# Substitutions in a minibinder against a replication-associated protein

## Sequences and site

Target, a replication-associated ORF2/G2P domain-containing protein: MSSPSPRAGDELRHMIEAVTFLNPAAVTLTLKKRAGGNVIDQIKASINFRHFRNRLDHAVLGSAAKKHGRRLRMLAVLEISADNRLHYHCIIDRPYHCSFERFSAIVREQWSKTDFGYQQIDIQDQADAGWTDYILKQRQKCSLFDSIDWANCHLIAG

Starting minibinder: NREAMEEFERNMEKLMKLAKQLQKLKLILEKSDKDDKDDLKKQIEILEDAVDEQLKEARRKFKRYQESKEREDSDEEDDD

Structure prediction before any mutation:
Amino acid sequence: MSSPSPRAGDELRHMIEAVTFLNPAAVTLTLKKRAGGNVIDQIKASINFRHFRNRLDHAVLGSAAKKHGRRLRMLAVLEISADNRLHYHCIIDRPYHCSFERFSAIVREQWSKTDFGYQQIDIQDQADAGWTDYILKQRQKCSLFDSIDWANCHLIAG
Amino acid sequence: NREAMEEFERNMEKLMKLAKQLQKLKLILEKSDKDDKDDLKKQIEILEDAVDEQLKEARRKFKRYQESKEREDSDEEDDD
Repeated sequence: MSSPSPRAGDELRHMIEAVTFLNPAAVTLTLKKRAGGNVIDQIKASINFRHFRNRLDHAVLGSAAKKHGRRLRMLAVLEISADNRLHYHCIIDRPYHCSFERFSAIVREQWSKTDFGYQQIDIQDQADAGWTDYILKQRQKCSLFDSIDWANCHLIAG
Repeated sequence: NREAMEEFERNMEKLMKLAKQLQKLKLILEKSDKDDKDDLKKQIEILEDAVDEQLKEARRKFKRYQESKEREDSDEEDDD
């Protein structure tokens, strides 16, 4: 009977769709279930992604990331597959001066250097509206808010 | 209108900060000792309300931005 909260309803999705990505890449990153003696969970996944995120920003943006706090615009959504493996579906703005081939190589390299980065990775040049709709729609039943890895998103310019 | 977009982005930044805090506390609650759960639940409720209010505010700013763009488009058609 009660309306869903803004966090659970269409309001959040509409706000994210309003974000303007200039040159979006569609990126899927999978996580190992274990690394060393540690079993993956949502907290470890987010920490692992932060290491990836920081390394990616530095590798793609260079000193501007460190000196000026610049970050790649990014939406990071965490989900679990039928085989109980965690993975991220991302939209990441690729700077025009970084070719898709170089960007892809950097993403693969930086993900592989994280403790839980698994080898299954998919990177597509040009996330279209279908990709955005796909990753946002799959989260409505499970609360889109809870599926977004907020600590690792950057949804504003600069 | 650049001013309207900047205001929307400031509200998005505030929303993302609150969302990070809320998500962090929810994860801590799942792993916390039972003795600490009541305080965490109270903090979570406060943050949930704050996130909901910030989301409403950000939506209002986005709508003002959209209205500003529609007005600019209409004005350009009148010049010729």

The binder's two helices lay across a largely hydrophobic target surface including L12, M15, F145, W150, L155 and I156, bordered by charged R7 and E11 and by Q42 and I43. All structures and binding effects described here were predicted computationally, not measured. Each mutant was compared with the parent, the best design up to that point.

## The surface around target W150 and P6

L15F replaced a helix 1 leucine that had no steady contact with the target. The mutant ranked better and became the parent. The phenylalanine reached target L12, M15 and W150, probably filling hydrophobic space that leucine had left open.

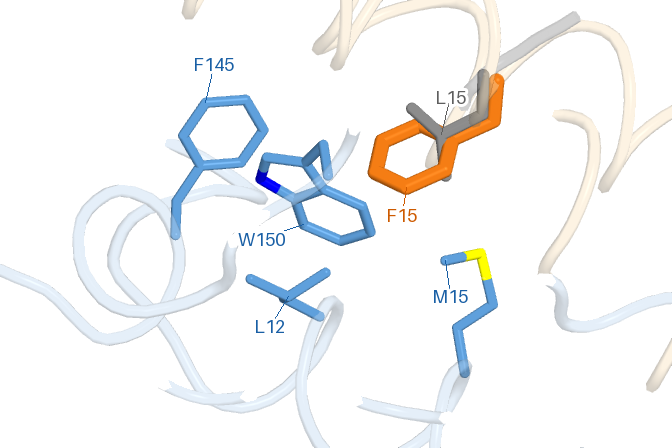
L15F near target L12, M15, F145 and W150, with the old side chain gray, the new one orange and target residues blue. In every panel, a dashed line is a polar contact in that particular model; the text counts only contacts that most of the models share.

K20W altered a lysine resting against target W150 and A151, and ranked worse. Tryptophan found no additional partners, while binder R59 lost its salt bridge to target E11. The bulky ring may have disturbed how the binder sat. The parent was retained.

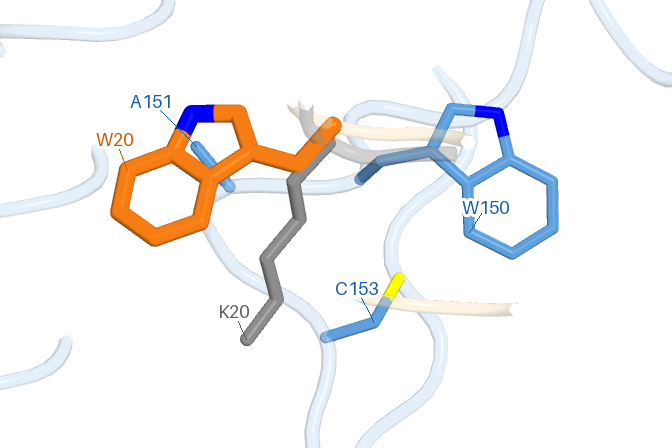
K20W beside target W150, A151 and C153.

V51Y/L55Y/K56L changed helix 2, where V51 touched target F145, L55 touched P6, R7, E11, L12 and M15, and K56 touched P6. It was inferior by the score and was discarded. Binder Y51 added target P6, but Y55 kept only P6 and M15, and L56 merely grazed S3. Two tyrosines may have crowded this surface, although no substitution was isolated.

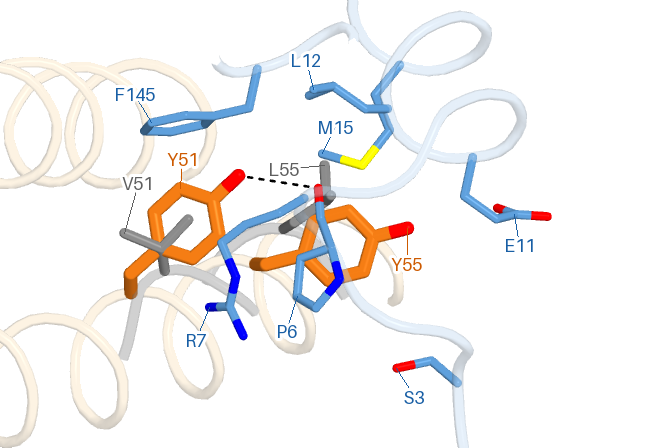
L55Y and V51Y with target P6, R7, E11, L12, M15 and F145.

K20I revisited the lysine lying on target W150 and A151. It ranked level with the parent and was not kept. Isoleucine preserved both contacts, suggesting that the positive charge mattered little.

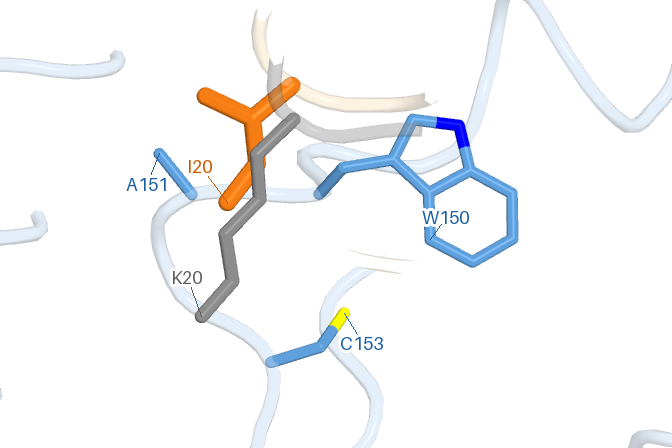
K20I beside target W150, A151 and C153.

In E13R/Q23R/K26N, the original E13 touched target I156, Q23 hydrogen-bonded to the backbone of target I148 and W150, and K26 paired with target D146 while lying near like-charged R7. The mutant ranked far worse and was dropped. It could not be placed confidently on the target. Losing the glutamine's hydrogen bonds is one plausible, unisolated cause.

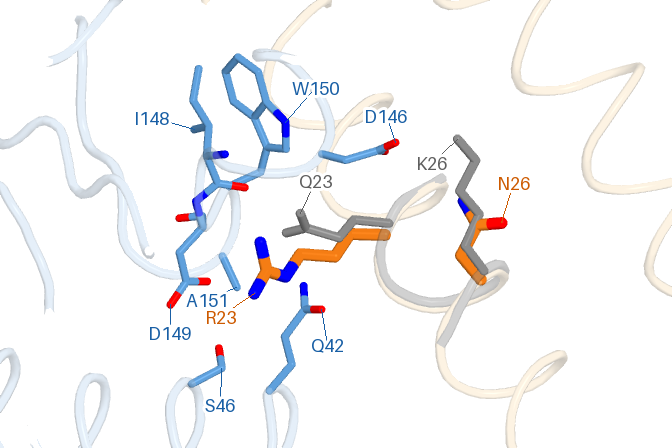
Q23R and K26N laid onto the parent's pose, near target D146, I148 and W150.

## The patch around target L12 and M15

M12F/E13Q/L55F involved M12, which contacted target M15, L155 and I156; E13, on target I156; and L55, spanning target P6, R7, E11, L12 and M15. Superior by the score, it became the parent. Binder F12 now covered target L12, M15, I16, V19 and I156, while Q13 and F55 kept their predecessors' partners. Broader nonpolar packing probably helped and evidently offset the lost salt bridge from binder K26 to target D146, but the credit belonged to the set.

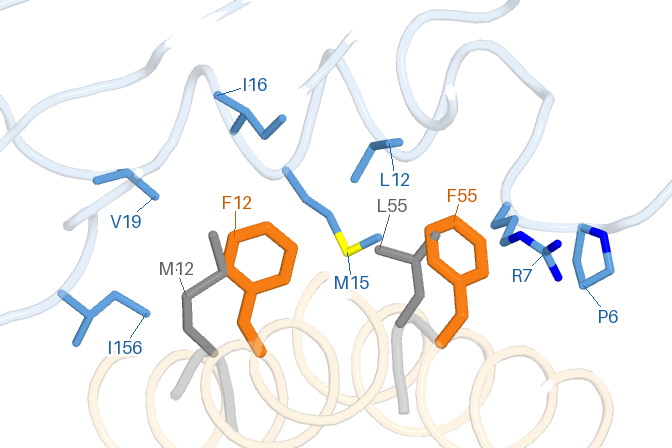
L55F and M12F with target P6, R7, L12, M15, I16, V19 and I156.

A19M/F55Q/R59F replaced an alanine against target F145 and W150, the newly acquired F55, and the arginine paired with target E11. This mutant ranked far worse and was discarded. Binder M19 kept the alanine's partners and F59 lay on target E11 and M15. Binder Q55 left the ring's patch, instead touching target F145 and hydrogen-bonding to the A8 backbone. Lost packing was a likely cause, though methionine may also have crowded position 19.

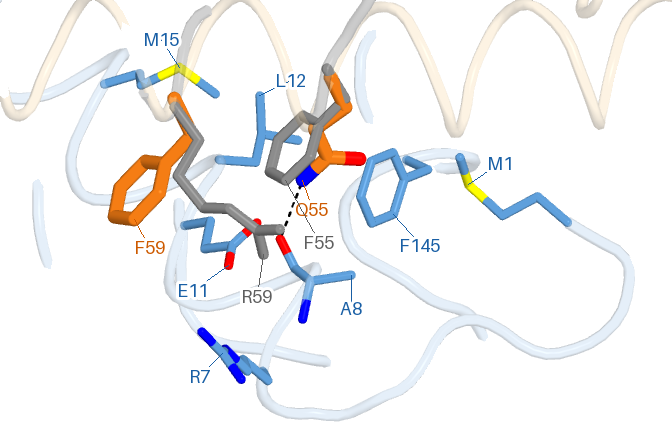
F55Q and R59F with target R7, A8, E11, L12, M15 and F145.

## The stretch from target I156 to I43

M16R/L27Q/A58G changed M16, which lay on target W150, L155 and I156; L27, on target Q42 and I43; and A58, which grazed target M15. It was far inferior by the score and was not kept. No reliable bound arrangement emerged. Charge on a hydrophobic patch, reduced nonpolar contact and a helix-weakening glycine could each have contributed.

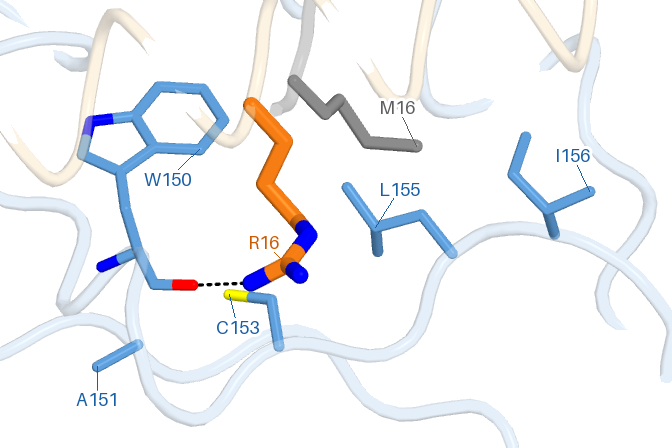
M16R near target W150, L155 and I156.

M16I/L27F/E57I changed the same methionine and leucine, plus a glutamate with no steady target contact. It ranked better and became the parent. Binder I16 kept the methionine's partners, F27 added target S46, and I57 stayed off the interface. Binder Q23 gained hydrogen bonds to target D149 and the A151 backbone while losing that to I148. Closer nonpolar fit and these rearranged bonds may together have explained the gain.

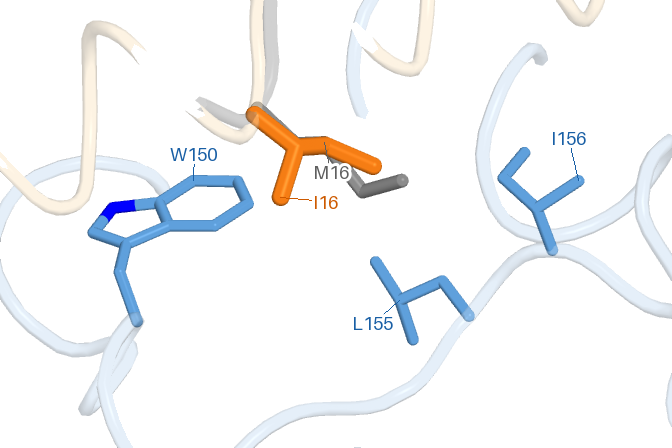
M16I against target W150, L155 and I156.

K20R/A58S/E77V altered K20, now touching only target W150; A58, at the fringe of target M15; and the noncontacting E77. The ranking was essentially unchanged, so the parent stayed. Binder R20 added hydrogen bonds to the backbone of target W150 and C153, while S58 and V77 made no new contacts.

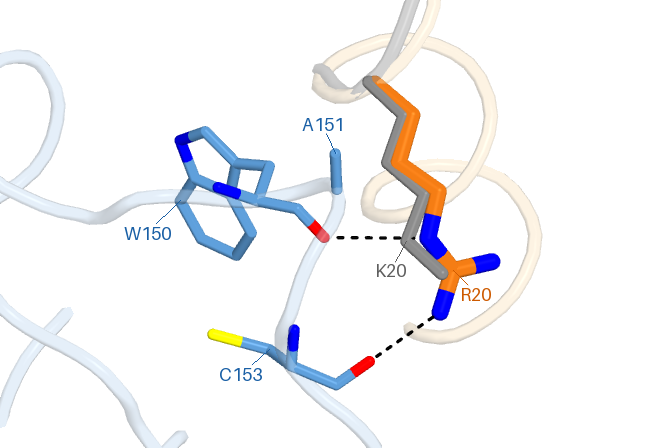
K20R beside target W150, A151 and C153.

## Target E11, M15 and W150 and their surroundings

In M5R/E9L/R59Y, M5 had brushed target A18 and V19, E9 had brushed target I156, and R59 had paired with target E11. The mutant scored about the same and was not adopted. Binder R5 remained marginal, L9 settled on target I156, and Y59 lay across target E11 and M15. Added packing may have balanced the lost salt bridge.

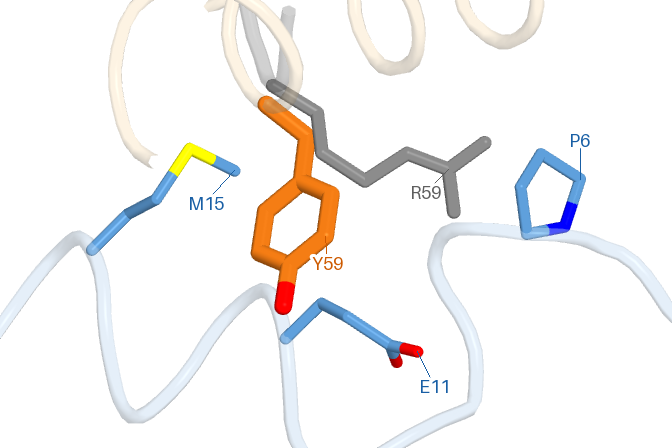
R59Y with target P6, E11 and M15.

K20R alone, replacing the lysine on target W150, ranked alongside the parent, which was retained. The backbone hydrogen bonds to target W150 and C153 reappeared. At this probably exposed position, they may simply have replaced bonds to water.

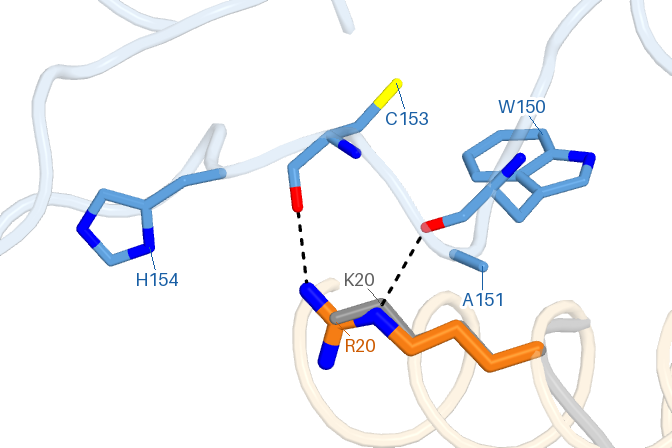
K20R near target W150, A151, C153 and H154.

K20R/F62Y/Q66M combined that substitution with changes to F62, which lay on target H14, M15 and A18, and Q66, which lacked steady contact. It was neither superior nor inferior by the score and was set aside. Binder R20 bonded as before, Y62 kept the ring's partners, and M66 stayed clear. The extra hydroxyl seemed merely tolerated.

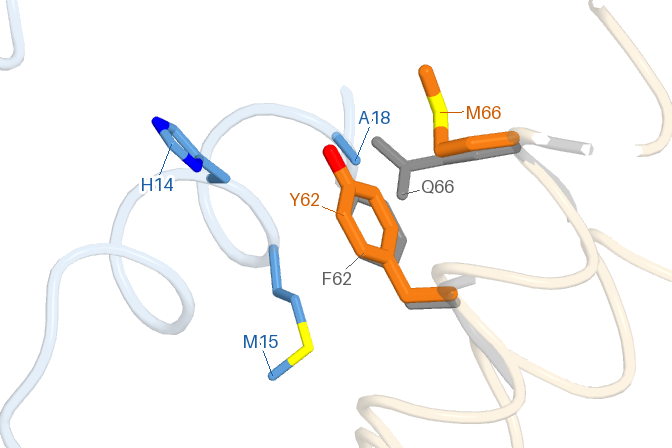
F62Y and Q66M near target H14, M15 and A18.

K20R/E30A/F62Y joined the substitutions facing target W150 and H14 with one at E30, which touched target I43. Its rank matched the parent's, and it was not kept. Binder R20 and Y62 repeated their contacts, while A30 hardly reached target I43, suggesting that the glutamate contributed little.

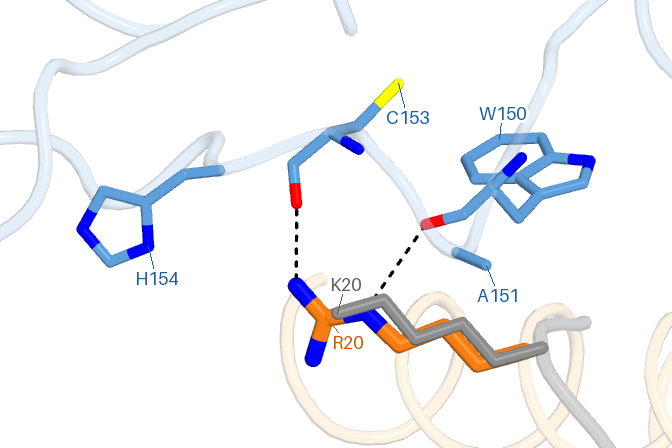
K20R beside target W150, C153 and H154.

M5R/R59Y/Q66M replaced the marginal M5, the arginine paired with target E11, and the noncontacting Q66. The score barely moved and the parent remained. Binder Y59 again covered target E11 and M15, R5 had no steady partner, and M66 only skimmed target A18. The salt bridge again appeared replaceable.

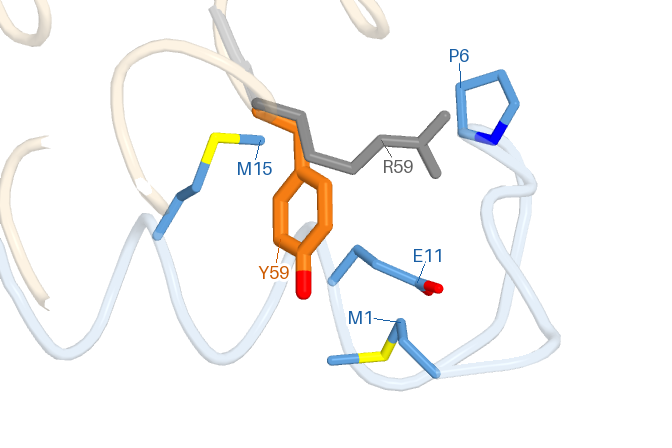
R59Y among target M1, P6, E11 and M15.

F12L/K20S/F55K replaced the lysine on target W150 and both phenylalanines flanking target L12 and M15. It ranked far worse and was discarded. The binder shifted: its L12 touched only target L155, S20 lay on target W150 and A151, and K55 kept just a salt bridge to target E11. That ion pair apparently could not compensate for two lost rings, although the serine's share was unknown.

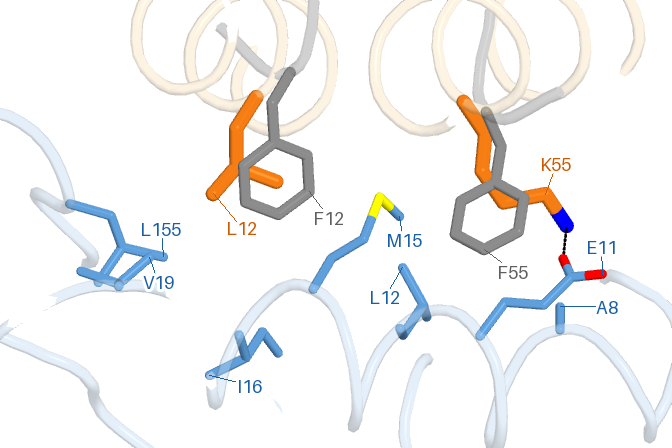
F55K and F12L with target E11, L12, M15, I16, V19 and L155.

R59Y/F62Y/Q66M changed the partner of target E11, the ring on target H14, M15 and A18, and the noncontacting glutamine. It was comparable by the score and was not adopted. Both tyrosines packed as in earlier mutants and M66 stayed clear, consistent with a tolerant interface edge.

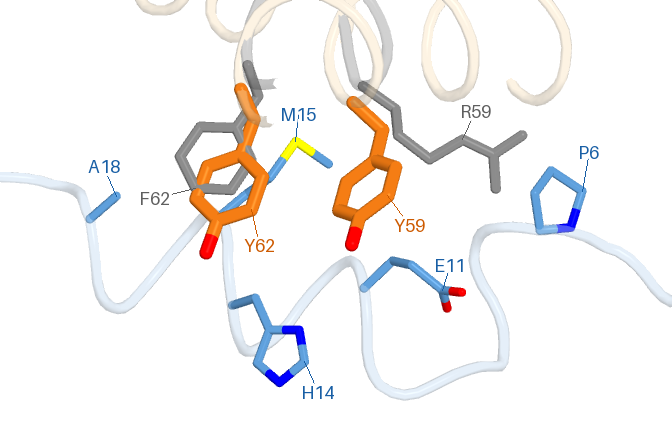
F62Y and R59Y with target E11, H14, M15 and A18.

## What the target wants from a binder

The best design carried M12F/E13Q/L15F/M16I/L27F/L55F/E57I. It ranked far better than the start and had a confidently predicted interface.

Its sequence was: NREAMEEFERNFQKFIKLAKQLQKLKFILEKSDKDDKDDLKKQIEILEDAVDEQFKIARRKFKRYQESKEREDSDEEDDD

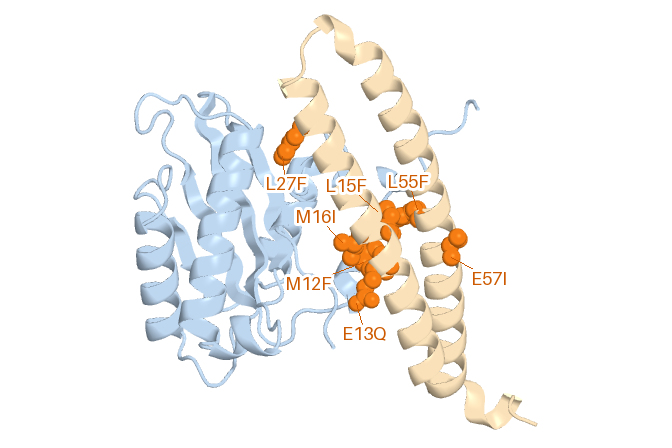
The final complex, with the target pale blue, the binder pale orange and side chains that differ from the start as orange spheres.

The predictions favored phenylalanines at binder positions 12, 15 and 55, gathered around target L12 and extending to M15, F145 and W150. Only L15F was shown to help on its own. They also favored nonpolar residues at binder 16, against target W150, L155 and I156, and at binder 27, against target Q42 and I43. The best design retained a small A19, hydrogen bonds from Q23 to target D149 and the neighboring backbone, and salt bridges from E48 and D52 to target R7.

Binder positions 5, 30, 59, 62 and 66 accepted changes without predicted gain, as did position 20 with isoleucine or arginine. The predictions disfavored tryptophan at 20, along with combinations that put polar or charged residues at 16, 27 or 55, shrank F12, or replaced Q23.